A nanobody against F420H2 dehydrogenase

The starting design is a nanobody that sits against helices and strands of F420H2 dehydrogenase from Methanosarcinaceae, possibly a single domain of it. Every structure and binding effect here is computed, and none is measured.

Target: MADCDLCGIALPTLVPVKVYKPKYAHSYPQGMWQGLCELCVSAAIRTKEEQTRTGSCGTAGTCQLCSSIERLYGVHISRPSFSQGEEKDTVYLCSRCLNSISDAKGEWDRDKAEHSHEHITRGHTVH

Starting nanobody: QVQLVESGGGLVQAGGSLRLSCAASGSTLGIHIKGWYRQAPGKERELVAAITRSGTTNYADSVKGRFTISRDNAKNTVYLQMNSLKPEDTAVYYCNFERAYSGPSGVEAISYWGKGTPVTVSS

Modelled complex:
């Protein structure tokens, strides 16, 4: 069980996302792997699609995933809440992190599809 | 297990071009990032370029505008087009494939490396 790096929900399986972090760029020039739940991934993709459609410039600040000072876009998430089961929140992410999450979703879906095809093919070839 | 085989290296004069290829054999299920690193004698290995399955790229500053990474997902192959080569590009070039998976303590990664292909740029 590991926590989603945006909402904090503990899950047995998280979507792998590679996040470029300027503070660690010497040791991790391609970025560092983090884990996000599918709901936070979907929320980030909705924000990326809105940004693409509207061309909005975002708001300057510190990205809540990579800690870069960038133009940020609001991602609407749900957090676990002790008193209410869940609580709505907004996290602010930069375009690079939104792009990384979108790429990660694509890879996640391909992996599921390839795994399903492998099982079907294996079943047909095993006598 | 994944085995990576680089090709396309060699000797070239400054200002010239080379195209490196890296072909994978074995299961590439779950490979998220493909890239090229290089190591010159007496120096540490450095990232040159990386590309995701969806086509998002990342380049070292020293090669931007001169090198282009691309991939062919159907052939499990990644390419590095190297233009305007300089003597300082002389190195052994290594192909790298990286996969990530969700493990008990969170996301973990595995890297696969080729044997390397030497590139020499003469002045």
């Amino acid at each position: 069980m590991a926590d989603c790096d945006l909402c904090g929900i503990a899950l047995p399986t998280l979507v792998p996302v590679k996040v470029y972090k300027p503070k660690y760029a010497h040791s991790y020039p391609q970025g560092m792997w983090q884990g996000l739940c599918e709901l936070c991934v979907s929320a980030a993709i909705r924000t990326k699609e809105e940004q693409t459609r509207t061309g909005s410039c975002g708001t300057a600040g510190t990205c809540q995933l990579c800690s870069s000072i960038e133009r940020l876009y609001g991602v609407h998430i749900s957090r676990p809440s002790f008193s209410q089961g869940e609580e709505k929140d907004t996290v602010y992410l930069c375009s690079r992190c939104l792009n990384s999450i979108s790429d990660a979703k694509g890879e996640w879906d391909r992996d599921k599809a390839e795994h399903s095809h492998e099982h079907i093919t294996r079943g047909h070839t095993v006598h | 297990q994944v085995q990576l085989v680089e090709s396309g290296g060699g000797l070239v004069q400054a200002g010239g071009s080379l195209r490196l290829s890296c072909a994978a054999s074995g299961s590439t299920l779950g490979i998220h990032i493909k890239g090229w690193y290089r190591q010159a004698p007496g120096k540490e290995r450095e990232l040159v370029a990386a590309i995701t399955r969806s086509g998002t790229t990342n380049y070292a500053d020293s090669v931007k505008g001169r090198f282009t990474i691309s991939r062919d997902n159907a052939k499990n192959t990644v390419y590095l087009q190297m233009n305007s080569l300089k003597p300082e590009d002389t190195a052994v070039y290594y192909c790298n494939f990286e996969r990530a998976y969700s493990g008990p303590s969170g996301v973990e990664a595995i890297s696969y490396w080729g044997k390397g292909t030497p590139v020499t740029v003469s002045s």

Numbering is sequential along each chain, with no antibody scheme. CDR3 lies over target P16 and W33, its E98 pairing with target K18. CDR1 also reaches W33, CDR2 faces the target's acidic D103, E107, D111 and E114, and the framework meets target Q30. All swaps are in the nanobody, and each design is compared with its parent, the best so far.

1. With H32G/I33R, computed binding goes up. G32 gives up the histidine's packing on target W33 and E107, while R33 hydrogen-bonds to target Q30, despite lying near positive K18. The binder's I31 now rests on target P16 and W108, perhaps because glycine lets the loop settle. This becomes the parent.

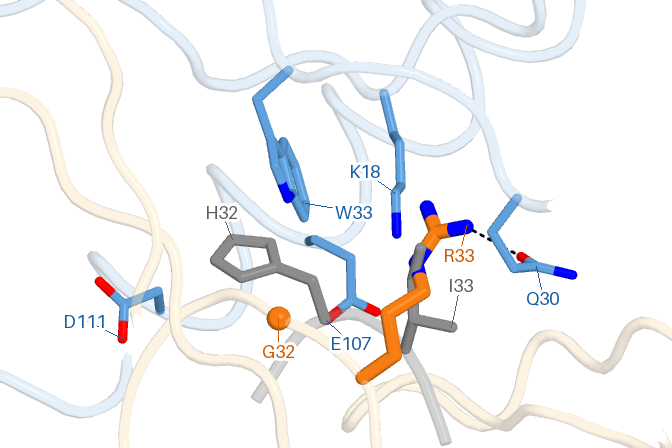
H32G/I33R near target K18, Q30 and W33, with old side chains gray, new ones orange and target residues blue. In every panel, a dashed line is a polar contact in that particular model; the text counts only contacts that most of the models share.

2. L29A/R33M/S54R is predicted to bind far worse, with no reliable pose. L29 has no steady contact to lose, but methionine cannot keep R33's hydrogen bond. S54 bonds to target E107, and a long arginine may not fit there.

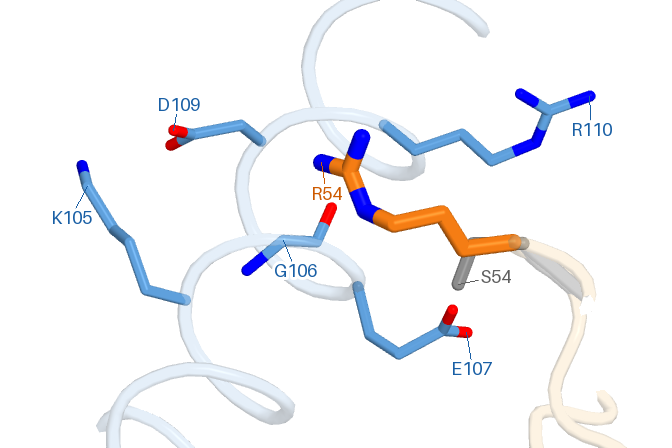
S54R laid onto the parent's pose, near target G106, E107 and R110.

3. For R53A/P104N/G106E, predicted affinity is much lower, and placement becomes uncertain. P104 and G106 only graze the target's N-terminus, though they may shape CDR3. Alanine removes R53's salt bridge to target E114, the most visible loss.

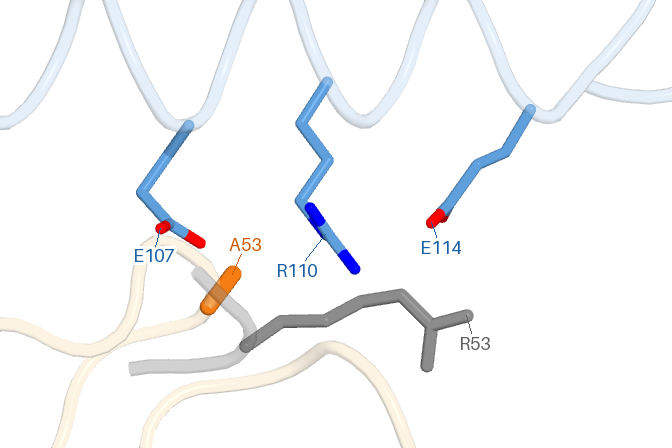
R53A laid onto the parent's pose, beside target E107, R110 and E114.

4. S54A/S102L/V107G sends computed binding sharply down, leaving no convincing pose. Alanine lacks the hydroxyl S54 offers target E107, leucine lacks the one S102 holds near target L14's backbone, and glycine cannot cover target P16 and W33 as V107 does. Any of these could matter.

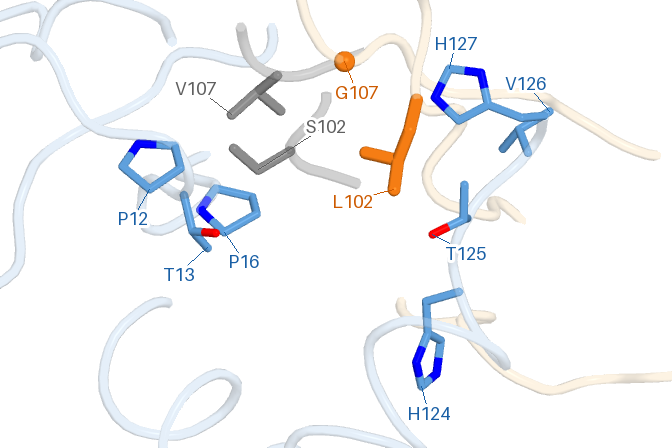
V107G and S102L laid onto the parent's pose, near target P12, T13 and P16.

5. Predicted affinity is far lower with I31L/R53S. I31 nestles against target P16, W33, W108 and D111, whereas leucine holds no steady contact, suggesting that shape matters beyond hydrophobicity. S53 hydrogen-bonds to target E107 but forfeits the E114 salt bridge.

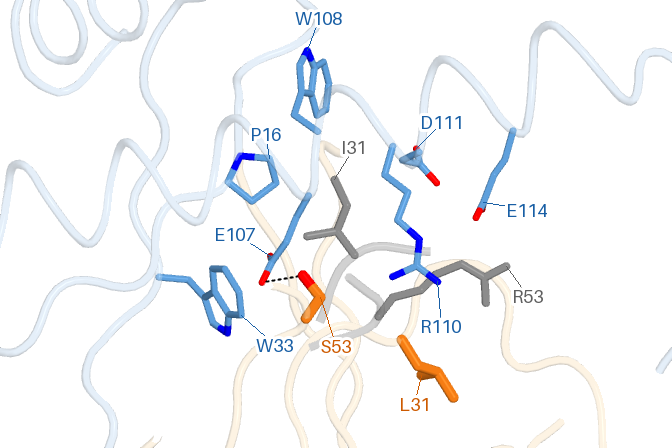
R53S and I31L with target P16, W33, E107 and E114.

6. E98H/G106L is predicted to bind much worse and cannot be placed with confidence. E98 both pairs with target K18 and hydrogen-bonds to W33. Histidine lacks its negative charge, a likely cause, although leucine may also restrict the loop at 106.

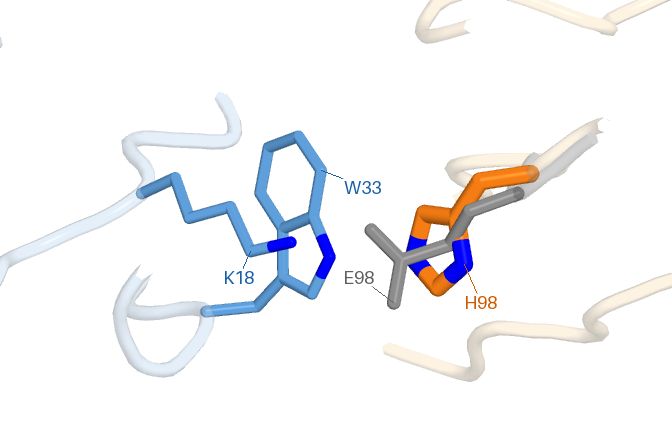
E98H laid onto the parent's pose, beside target K18 and W33.

7. Computed binding goes down steeply for L29E/V107N, with no dependable pose. Asparagine puts a polar amide where valine meets target P16, W33 and Q34. Glutamate replaces a leucine with no steady contact, but may be repelled by the target's acidic helix.

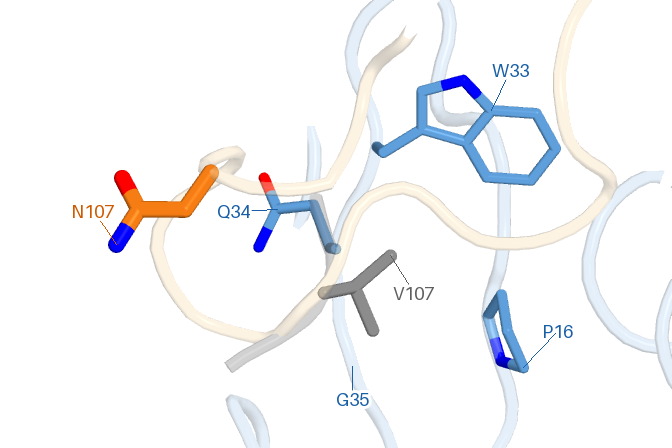
V107N laid onto the parent's pose, with target P16, W33, Q34 and G35.

8. With G32F/R33I, predicted affinity is much lower. F32 gains packing on target P16, W33 and E107, but the binder's I31 loses P16 and W108, so the ring may displace its neighbour. Restoring I33 also drops the bond to target Q30, and R53 loses its salt bridge to target E114.

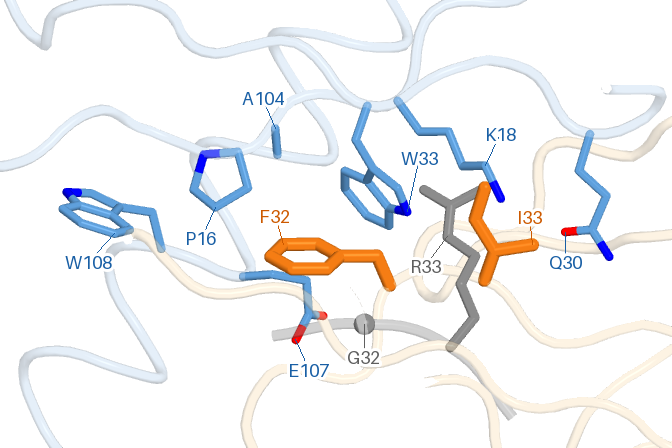
R33I and G32F among target P16, K18, Q30 and W33.

9. L29Y/N58D is predicted to bind far worse, without a trustworthy pose. L29 makes no steady contact and N58 only brushes target Q30, so the old contacts do not explain this.

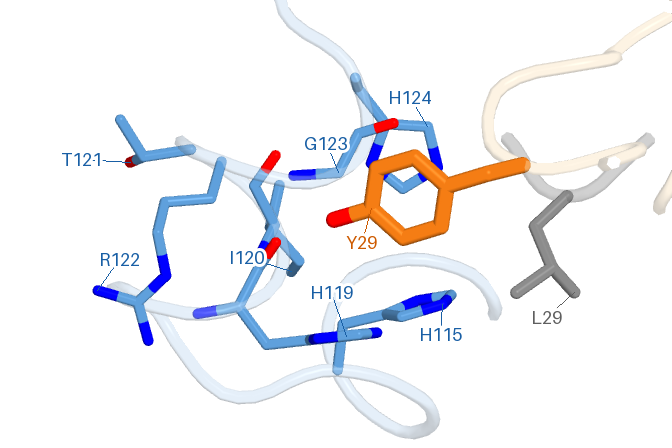
L29Y laid onto the parent's pose, near target H115, H119 and I120.

10. S102N/S111T makes computed binding go up. Like serine, N102 lies against target T13 and bonds to the L14 backbone, while position 111 stays without steady contact. The gain may be indirect: the binder's G30 backbone bonds to target D111 and A100 packs on target P16, though I31 loses target W108. This is the new parent.

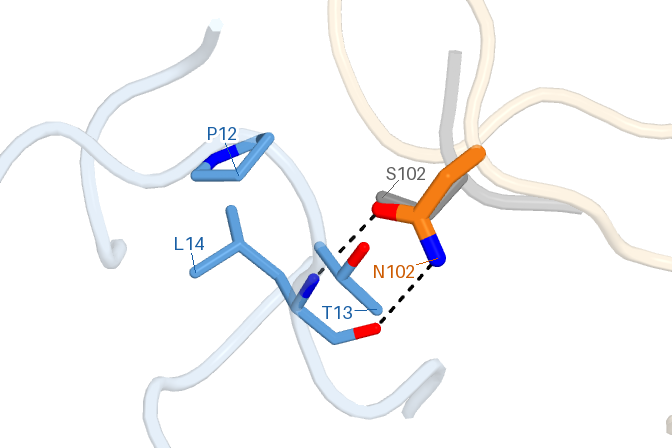
S102N beside target P12, T13 and L14.

11. Under R33T/S105R, predicted affinity is about unchanged. Threonine removes the like charge beside target K18 and hydrogen-bonds to K18 and Q30, while position 105 still only skims target A2. The binder's T52 loses its bond to target E107, perhaps offsetting this. The parent stays.

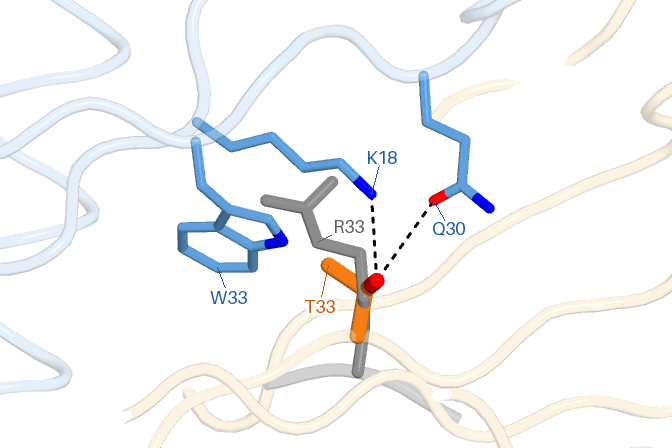
R33T with target K18, Q30 and W33.

12. K34R/T56R is predicted to bind much worse. Position 34 has no steady contact either way. Where T56 hardly reaches target D103, R56 forms a salt bridge, but it also approaches positive target K48. The pose shifts, and the binder's I31 loses target P16 and W33, which probably outweighs the new bridge.

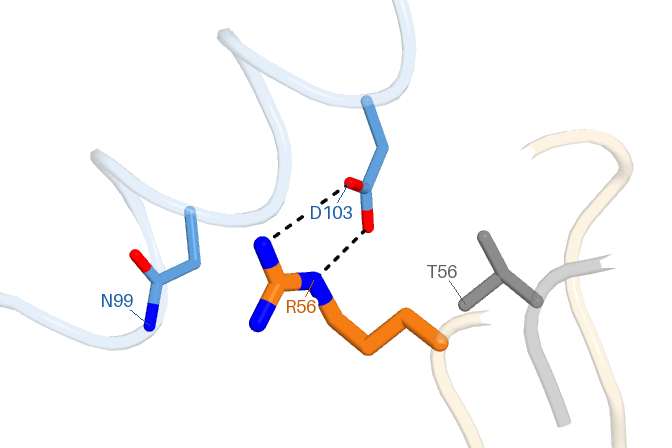
T56R beside target N99 and D103.

13. For L29H/G32L/R53F, computed binding goes far down and the pose is unresolved. In this parent L29 and R53 both lean on target E114. Phenylalanine cannot keep the salt bridge, and leucine at 32 may crowd CDR1.

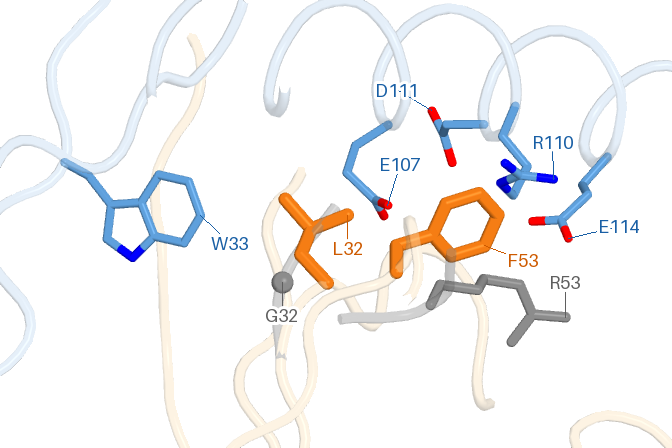
R53F and G32L laid onto the parent's pose, near target W33, E107 and E114.

14. Predicted affinity is far lower for R33Y/N102V/A109G, with no credible pose. Tyrosine brings a ring beside target K18, valine lacks a polar side chain for target L14's backbone, and glycine removes a light touch on target W33. Their effects cannot be separated.

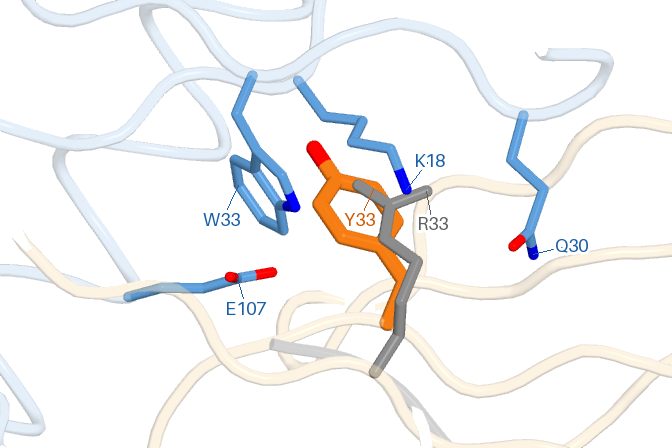
R33Y near target K18, Q30, W33 and E107.

15. R33T/K34R leaves computed binding roughly level. T33 trades like-charge proximity for a hydrogen bond to target K18, and R34 makes no steady contact. The binder's I31 regains target W108, but bonds to target D111 and E107 go. The parent is kept.

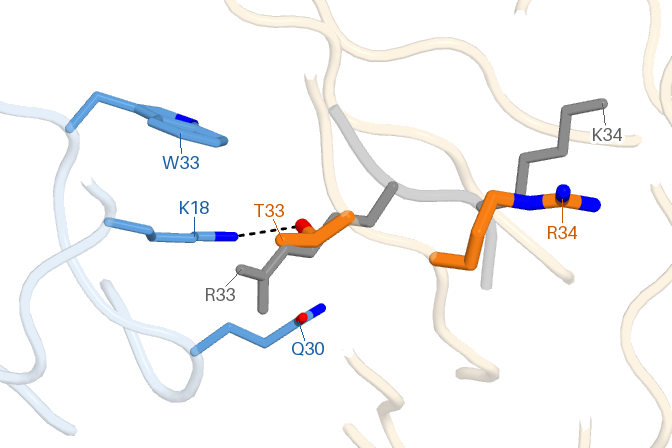
R33T/K34R with target K18, Q30 and W33.

16. R33T/K34R/T56R is predicted to bind better and is carried forward. R56 forms salt bridges with target D103 and E107, while T33 only grazes target K18 and Q30 and R34 still has no steady contact. Set against design 15, T56R supplies the gain; set against design 12, it needs R33T. Perhaps removing the long, positive R33 lets R56 engage without shifting the pose.

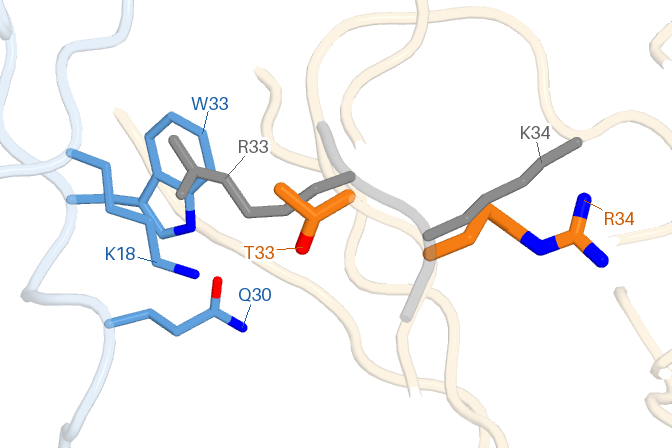
R33T/K34R near target K18, Q30 and W33.

Design 16 is the best overall, carrying H32G/I33T/K34R/T56R/S102N/S111T. Its modelled interface is confident, and it is predicted to bind far better than the start.

Final nanobody: QVQLVESGGGLVQAGGSLRLSCAASGSTLGIGTRGWYRQAPGKERELVAAITRSGRTNYADSVKGRFTISRDNAKNTVYLQMNSLKPEDTAVYYCNFERAYNGPSGVEAITYWGKGTPVTVSS

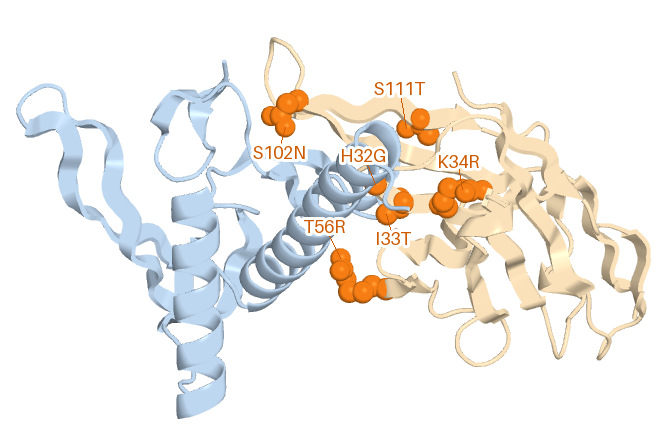
The final complex, target pale blue and binder pale orange, with side chains that differ from the start as orange spheres.

What does this target want? The predictions favor compact hydrophobic side chains around its P16 and W33, supplied by the binder's I31, A100, V107 and A109, with glycine leaving room at 32. They favor an acid at binder 98 for target K18, a small polar residue at 102 for target L14's backbone, and Y37 and L47 against target Q30. Along the target's acidic helix, they favor hydroxyls at binder 52 and 54 for E107, arginine at 53 for E114, and arginine at 56 for D103 and E107, provided threonine sits at 33.

They argue against bulk at 32, arginine at 56 while 33 is also arginine, and giving up I31, R53, E98 or V107. Most of these warnings come from combined swaps, so the blame on any one position remains an inference.